Client: An aspartate on one of the target's helices sits in the middle of this site, facing a nanobody's loops. The target is a Nostocales response regulator with a CheY-like receiver domain and a winged-helix DNA-binding domain, though this sequence may cover only one domain.

Target: MKILLIEPELSELSDKNNFFQWLENNGFTVSVAENTSAAIYKAKSELPDLIICNIVEVELDNYYLPKALCEFPTTAIIPLIFAIDKMTQANIRKTMEMGADDCISQSCTEKELLNAIAIRLDRLAFIRQWCTIQASENRFG

Starting nanobody, numbered sequentially along the chain: QVQLVESGGGLVQVGGSLRLSCVVSGSVFFIMSVGWYRQAPGKRREMVADIYRVGGALYAGSVKGRFTISRDNAKKTSYLQMNNVKPEDTGVYYCRLLFSTEYWGQGTQVTVSS

Structure prediction before any mutation:
């Protein structure tokens, strides 16, 4: 299982949360990108199973990542979780409207992070299996 | 890093019951989406049942109503309860993690005799 973790201010955010360490300790292979351009490149080249983006501020520039991922089928299907600092109703709505599949707190617990990942990966596995069944004339009708 | 071990296979009479177990271990255990697949001689490996953390279970049409997939998180184990077995249920049964790349167990043989 491979996760792309986006840390726009890597040294500052690594002091504030333990996402990288928690993911590695739970058996994920973690690739790190320090900005949106690097993230898009790594998403296309590495095809991670899930993307987590730490957002310093909810701004217009944050719309670029979901939009760019959706321009290619191979990256459009990858679940995208945004981690934000201030979990206000307005910030959650903005984040989800940008095209995120989930929105979590940067100060969440290890269990909360891992549950969010599991739910998104589980949803994708179900969709893929169902699509395989619908597409196959020879396996399930 | 991830290991899946199937057990519970063997000889069972037509109309009988058998319960298969799949023990999952390793660093990604809490991701509990497990699938059961089977392969009869001369046939492709086919899906039997999946259990999803959020979506419940999905069954192949040939086993729906006869087989039940379940999970015990405390034991890190998935079960496949096979009831009213038929000769066509004969084969090697494998479990896998649905999201990992090709992590399969070694398989357990189920033979349905008349």
């Amino acid at each position: 299982m491979k996760i792309l973790l986006i840390e726009p201010e890597l040294s500052e955010l690594s002091d504030k949360n333990n996402f990288f360490q928690w993911l590695e300790n739970n058996g994920f292979t973690v690739s790190v990108a320090e900005n949106t351009s690097a993230a898009i490149y790594k998403a296309k080249s590495e095809l991670p199973d899930l993307i987590i983006c730490n957002i310093v501020e909810v701004e217009l520039d944050n719309y670029y990542l979901p939009k760019a991922l959706c321009e290619f089928p191979t990256t459009a299907i990858i679940p995208l979780i945004f981690a934000i600092d201030k979990m206000t109703q307005a910030n959650i709505r903005k984040t989800m409207e940008m095209g995120a599949d989930d929105c979590i707190s940067q100060s969440c617990t290890e269990k909360e992070l891992l549950n969010a990942i599991a739910i998104r990966l589980d949803r994708l596995a179900f969709i893929r299996q169902w699509c395989t069944i619908q597409a196959s004339e020879n396996r399930f009708g | 890093q991830v290991q899946l071990v199937e057990s519970g296979g063997g000889l069972v009479q037509v109309g009988g019951s058998l319960r298969l177990s799949c023990v999952v271990s390793g660093s990604v255990f809490f991701i509990m989406s497990v699938g059961w697949y089977r392969q009869a001689p001369g046939k492709r490996r086919e899906m039997v049942a999946d259990i999803y953390r959020v979506g419940g279970a999905l069954y192949a049409g040939s086993v729906k109503g006869r087989f039940t997939i379940s999970r015990d998180n405390a034991k890190k184990t998935s079960y496949l309860q096979m009831n009213n077995v038929k000769p066509e249920d004969t084969g090697v049964y494998y479990c896998r993690l649905l999201f990992s790349t090709e992590y399969w167990g070694q398989g357990t043989q189920v033979t349905v005799s008349s």

How does the nanobody meet that aspartate?

Consultant: All structures here are predicted, and every outcome reflects a computed assessment of the interface, not a measurement. The aspartate is target D122, which hydrogen bonds with binder S33 and the backbone of binder R53 and V54. Further along the helix, target Q129 hydrogen bonds with binder Y37 and D50. Binder F99 rests against target M1, L121, L124 and A125. Each trial is compared with the reference, meaning the best design so far.

Client: What happens with V28Y and F30Q in CDR1, plus D50N and L58I in CDR2?

Consultant: A large predicted loss, with no reliable pose. In the reference, binder F30 lies against target N26, F28 and L114, and binder L58 against target Q129, W130 and I133. Altering both nonpolar contacts along with D50's hydrogen bond may be too much, but no mutation is isolated.

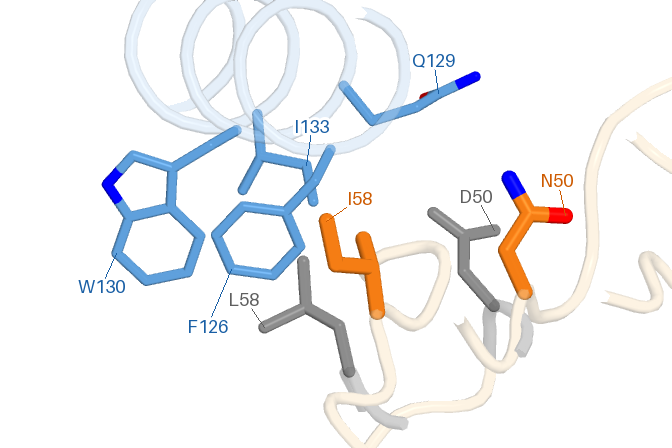
L58I and D50N near target Q129, W130 and I133, with old side chains gray, new ones orange and target residues blue. Here and below, any dashes link polar atoms that lie close in one sampled model; some don't hold up in repeat predictions, and the text doesn't count them.

Client: How about S27N and V28R in CDR1, with Y52F in CDR2?

Consultant: Predicted binding is weaker, and the placement is uncertain. Binder S27 and V28 only graze the region around target N26, while binder Y52 sits against target D122, A125 and F126. Those contacts do not reveal which mutation matters.

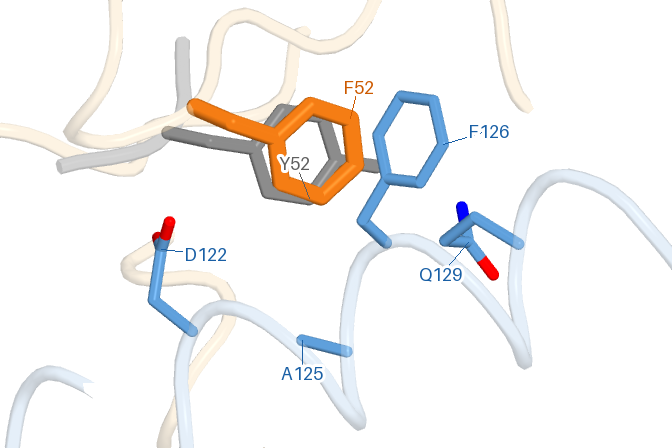
Y52F beside target D122, A125, F126 and Q129.

Client: And G55S alone, in CDR2?

Consultant: The modelled interface improves. Glycine has no steady contact, whereas serine hydrogen bonds to target D122 through both backbone and side chain and touches target F126. A hydroxyl suits a carboxylate, which plausibly outweighs binder I31 leaving target F28. S55 enters the reference.

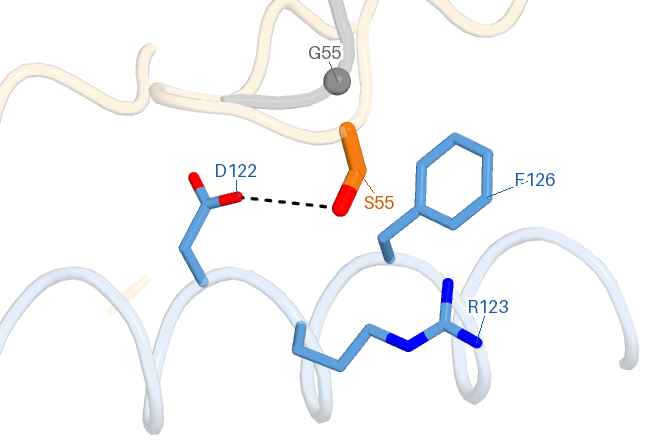
G55S with target D122, R123 and F126.

Client: What does S100G do in CDR3?

Consultant: It brings a large predicted loss and leaves no dependable pose. Binder S100 has no consistent target contact here, so contacts do not explain it. Glycine might loosen the loop that holds F99.

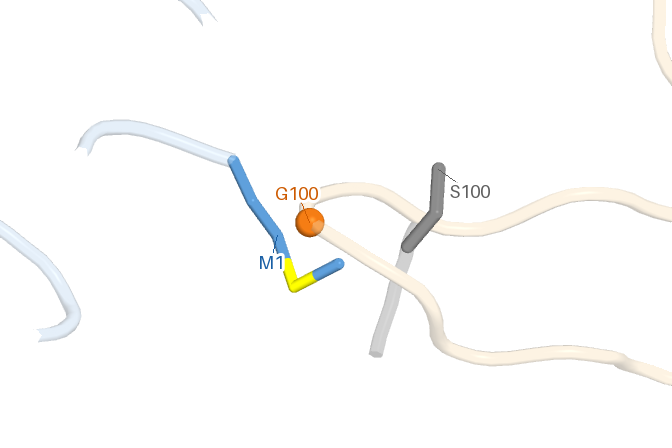
S100G near target M1, with the variant laid onto the earlier design's pose.

Client: What about V54K in CDR2?

Consultant: Predicted binding is much weaker, and the nanobody cannot be placed with confidence. Binder V54 bonds to target D122 through its backbone, which lysine could also do, so the cause is unclear.

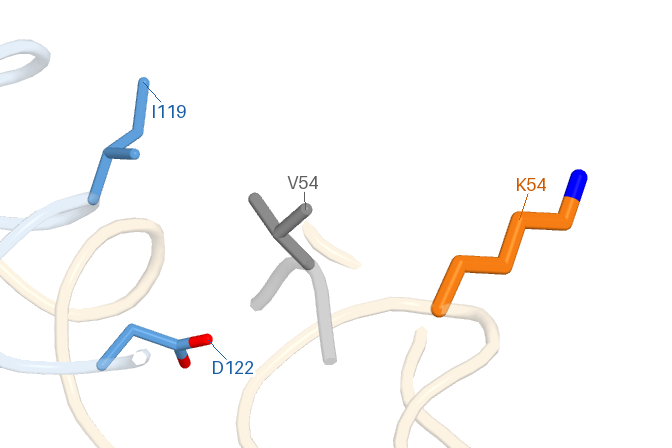
V54K near target I119 and D122, with the variant laid onto the earlier design's pose.

Client: Suppose I31P, S55Y and L98F go in together, one in each CDR?

Consultant: That gives a predicted gain, and all three are carried forward. Binder Y55 trades serine's hydrogen bonds for packing against target D122, R123 and F126, a surface that could suit a broad ring. Positions 31 and 98 make no steady contact before or after. Binder F99 gains target F28 and binder S100 forms a backbone bond with target M1, while binder V54 loses its bond to D122. The credit cannot be divided.

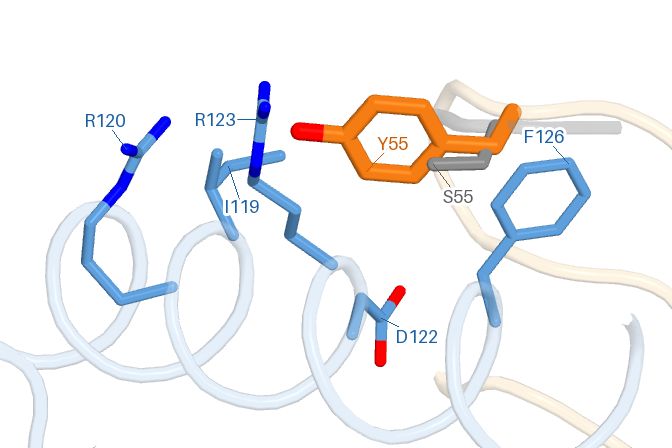
S55Y among target I119, D122, R123 and F126.

Client: How do V28L, P31Y and S33P in CDR1 fare with Y52F?

Consultant: Predicted binding is stronger, and this becomes the reference. The pose shifts. Binder L28 now reaches target M1, and Y31 covers target F28, L114 and A118, where proline made no lasting contact. Binder P33 gives up serine's bond to target D122 and rests on target A125. Binder F52 loses tyrosine's bond to the A125 backbone but lies across target A125, F126 and Q129. Added nonpolar packing probably compensates for the lost bonds.

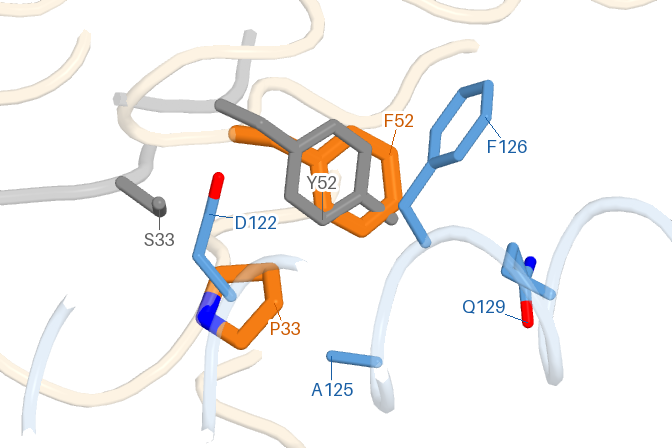
Y52F and S33P beside target D122, A125, F126 and Q129.

Client: What follows from Y31I, P33S and S100V?

Consultant: The modelled interface deteriorates sharply. Binder I31 keeps target F28 and A118 but misses L114. Serine at 33 only brushes target D122 and A125, without recovering its earlier bond. Valine cannot make the hydrogen bond that binder S100 now has with target D49. Any of these could contribute.

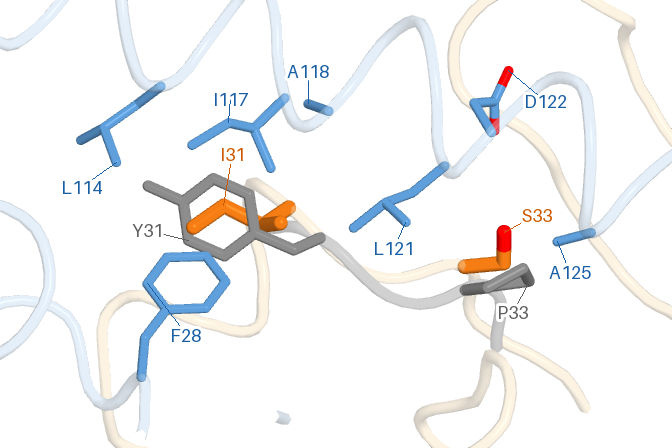
Y31I and P33S with target F28, L114, A118, D122 and A125.

Client: And L28Y, Y31S and F98Y?

Consultant: A predicted loss. Binder Y98 adds a hydrogen bond to target Q129, and binder position 28 switches from target M1 to target F28. Serine at 31, however, keeps none of tyrosine's contacts. Uncovering that nonpolar patch is a likely cost, though it is not tested alone.

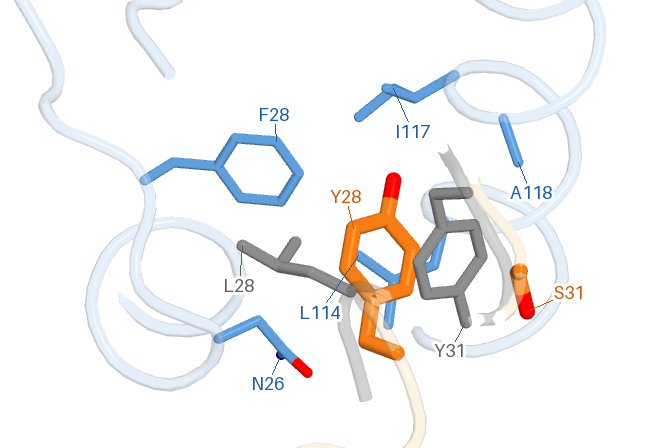
L28Y and Y31S near target N26, F28, L114 and A118, with the old binder laid onto the new pose.

Client: What if F52S and L58G in CDR2 accompany F98H and F99L in CDR3?

Consultant: Predicted binding is far weaker, with no trustworthy pose. In the reference, these binder residues together cover target L121, L124, A125, F126, Q129, W130 and I133, with F99 also reaching target M1 and D49. Smaller or more polar replacements presumably leave much of that face bare.

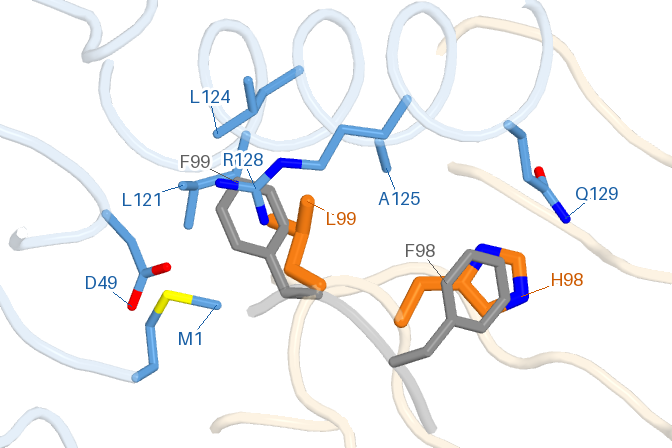
F99L and F98H near target M1, L121, L124, A125 and Q129.

Client: How does the combination F30P, Y31I, F52I and S100F do?

Consultant: It shows a large predicted loss. Binder F100 finds new packing, including target I77, I78, L124 and R128, and I52 still touches target A125 and F126. But I31 again misses target L114, P30 loses a faint contact with target A118, and binder R53 lets go of target A118 and D122. Filling the edge of the site may not repay a weakened center.

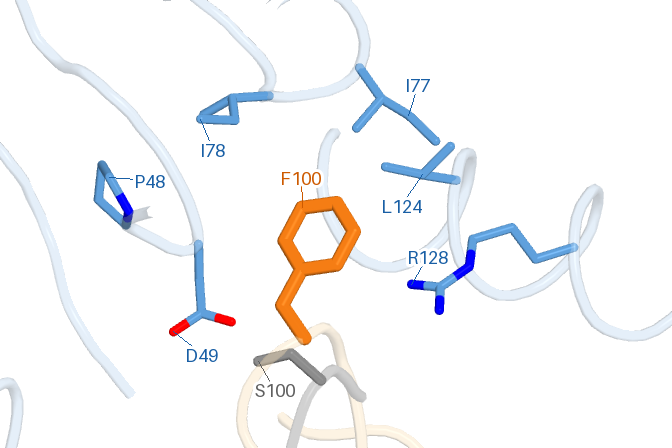
S100F among target D49, I77, I78, L124 and R128.

Client: What about F52V, F99L and S100Y?

Consultant: The modelled interface deteriorates badly, and no convincing pose emerges. Binder F52 and F99 both meet target A125, whose small side chain leaves room for rings. Valine and leucine may fill that space poorly, although replacing binder S100, which bonds to target D49, could also matter.

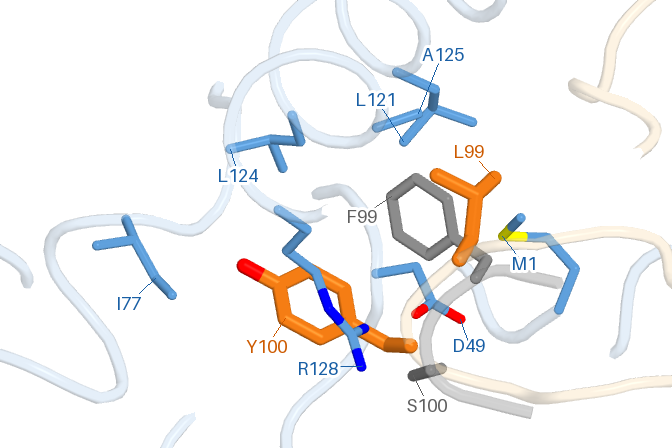
F99L and S100Y near target M1, D49, L124, A125 and R128.

Client: And L28I, D50N and Y55H?

Consultant: Predicted binding is weaker. Binder I28 keeps target M1 and adds target F28, while H55 hydrogen bonds to target D122 and still touches R123 and F126. Binder N50 stays against target Q129 but loses the hydrogen bond, perhaps because a neutral amide is a poorer acceptor than a carboxylate. The smaller ring at 55 may also count.

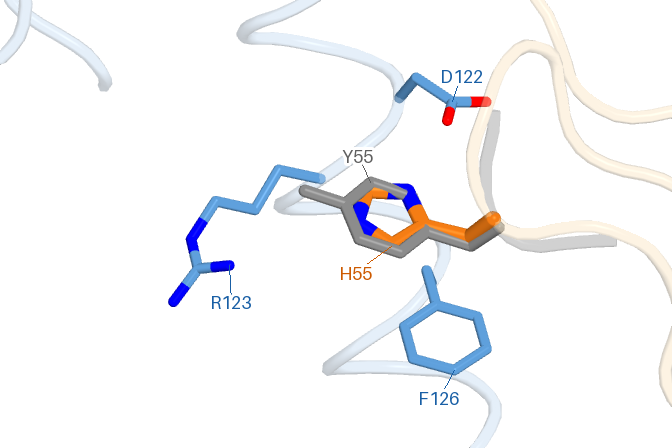
Y55H beside target D122, R123 and F126.

Client: What happens when M32L in CDR1 is combined with V54K and S100G?

Consultant: A predicted gain, and all three join the reference. Binder L32 touches target M1 as methionine does, K54 keeps a backbone bond to target D122 that V54 has regained, and G100 gives up the bond to target D49. Nearby, binder L28 gains target G27, Y31 gains target N26, and F52 gains target D122, suggesting the loops settle closer. V54K and S100G each give large predicted losses alone in an earlier reference, so their effects appear to depend on the surrounding sequence.

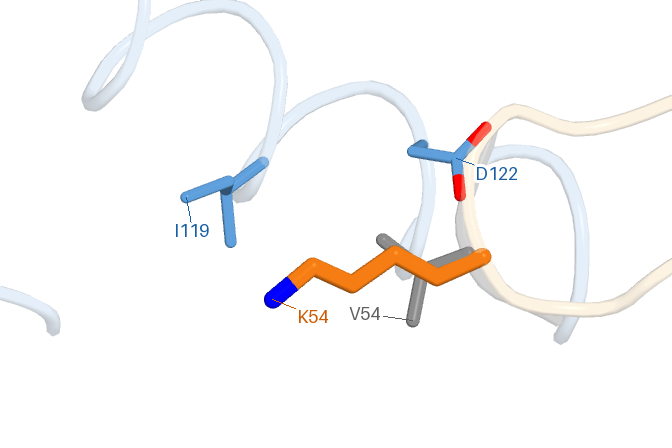
V54K near target I119 and D122.

Client: How do L28I, Y31W, Y55D and G100W fare?

Consultant: The predicted loss is large, and the pose is unreliable. Aspartate would replace binder Y55, which now also hydrogen bonds to target R123, and put a negative charge beside target D122. The tryptophans might crowd their surroundings too. Both explanations remain inferences.

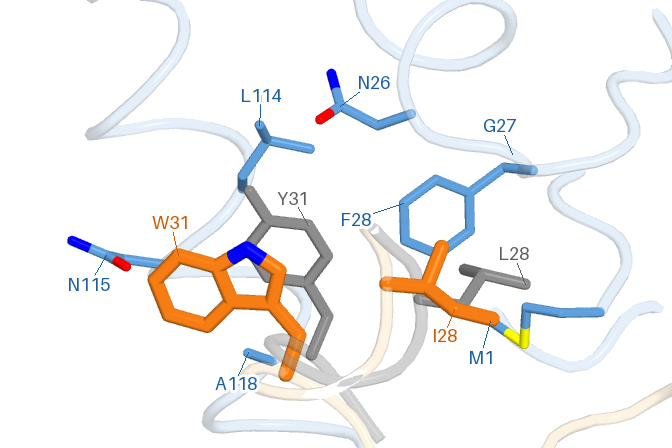
Y31W and L28I near target M1, N26, F28 and L114, with the variant laid onto the earlier design's pose.

Client: What does Y103F do by itself in CDR3?

Consultant: The modelled interface is essentially unchanged, and the reference keeps tyrosine. Binder Y103 touches target M1 and hydrogen bonds to its backbone, while phenylalanine makes no steady contact. That interaction seems to contribute little.

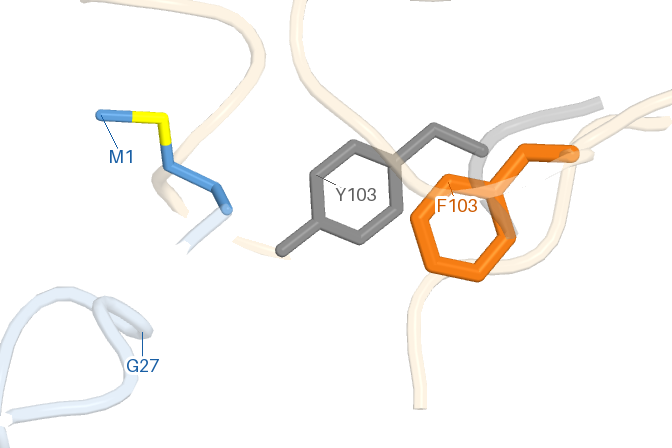
Y103F near target M1 and G27.

Client: And Y55I by itself?

Consultant: Predicted binding is much weaker. Isoleucine still touches target D122, R123 and F126 and makes a backbone bond to D122, but the bond to R123 disappears and binder F98 leaves target A125. This single mutation shows that the predictions prefer tyrosine here, probably for its flat ring and hydroxyl.

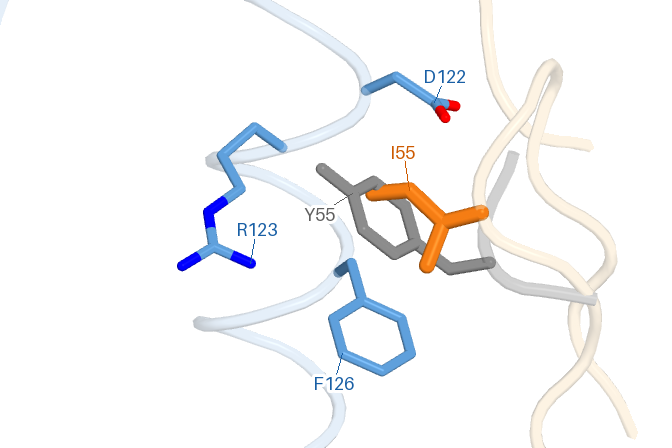
Y55I with target D122, R123 and F126.

Client: What about K54R, Y55M and Y59T in CDR2, with F98R?

Consultant: The modelled interface deteriorates greatly. Binder R54 keeps the backbone bond to target D122 and M55 makes one too, but M55 loses target R123. Binder T59 drops a faint touch on target I133, and R98 abandons phenylalanine's packing on target A125 and Q129. Losing the rings at 55 and 98 is a plausible cause.

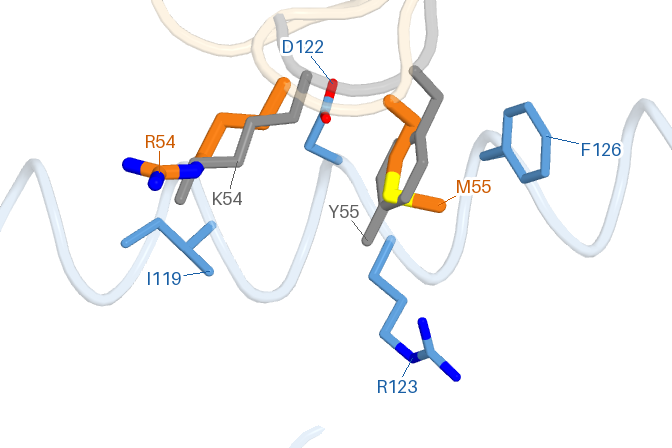
Y55M and K54R near target I119, D122, R123 and F126.

Client: Which design comes out best overall?

Consultant: The reference formed by adding M32L, V54K and S100G. It has a confidently modelled interface and a large predicted gain over the start, from which it differs by V28L, I31Y, M32L, S33P, Y52F, V54K, G55Y, L98F and S100G.

Its sequence: QVQLVESGGGLVQVGGSLRLSCVVSGSLFFYLPVGWYRQAPGKRREMVADIFRKYGALYAGSVKGRFTISRDNAKKTSYLQMNNVKPEDTGVYYCRLFFGTEYWGQGTQVTVSS

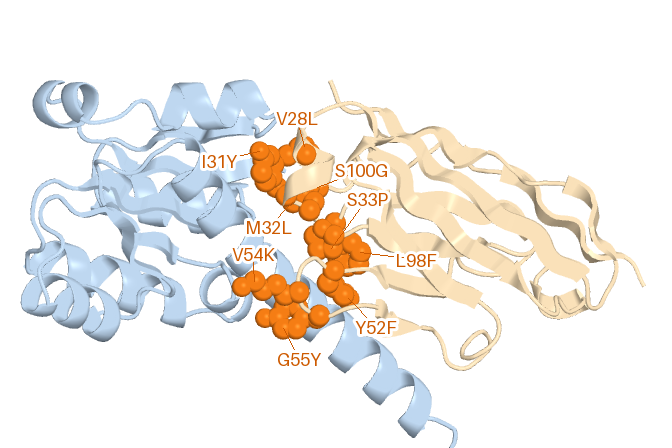
The whole final complex, with the target pale blue, the binder pale orange and side chains that differ from the start as orange spheres.

Client: So what does this target want from a binder?

Consultant: The predictions favor broad nonpolar coverage of the helix running from target L114 to I133, with a few well-placed hydrogen bonds. That means rings at binder 52, 98 and 99 around target A125, leucine at 58 against target W130 and I133, and tyrosine at 31 over target F28, L114 and A118. The clearest single preference is tyrosine at binder 55, beside target R123 and F126. The favored design also offers the backbone of binder 53 and 54 to target D122, and pairs binder Y37 and D50 with target Q129.

The predictions discourage shrinking those rings, putting charge at binder 55 or 98, or adding bulk at 100, though most of that evidence comes from combined mutations. Binder Y103's hydroxyl appears dispensable, while lysine at 54 and glycine at 100 are favored only in the right sequence context.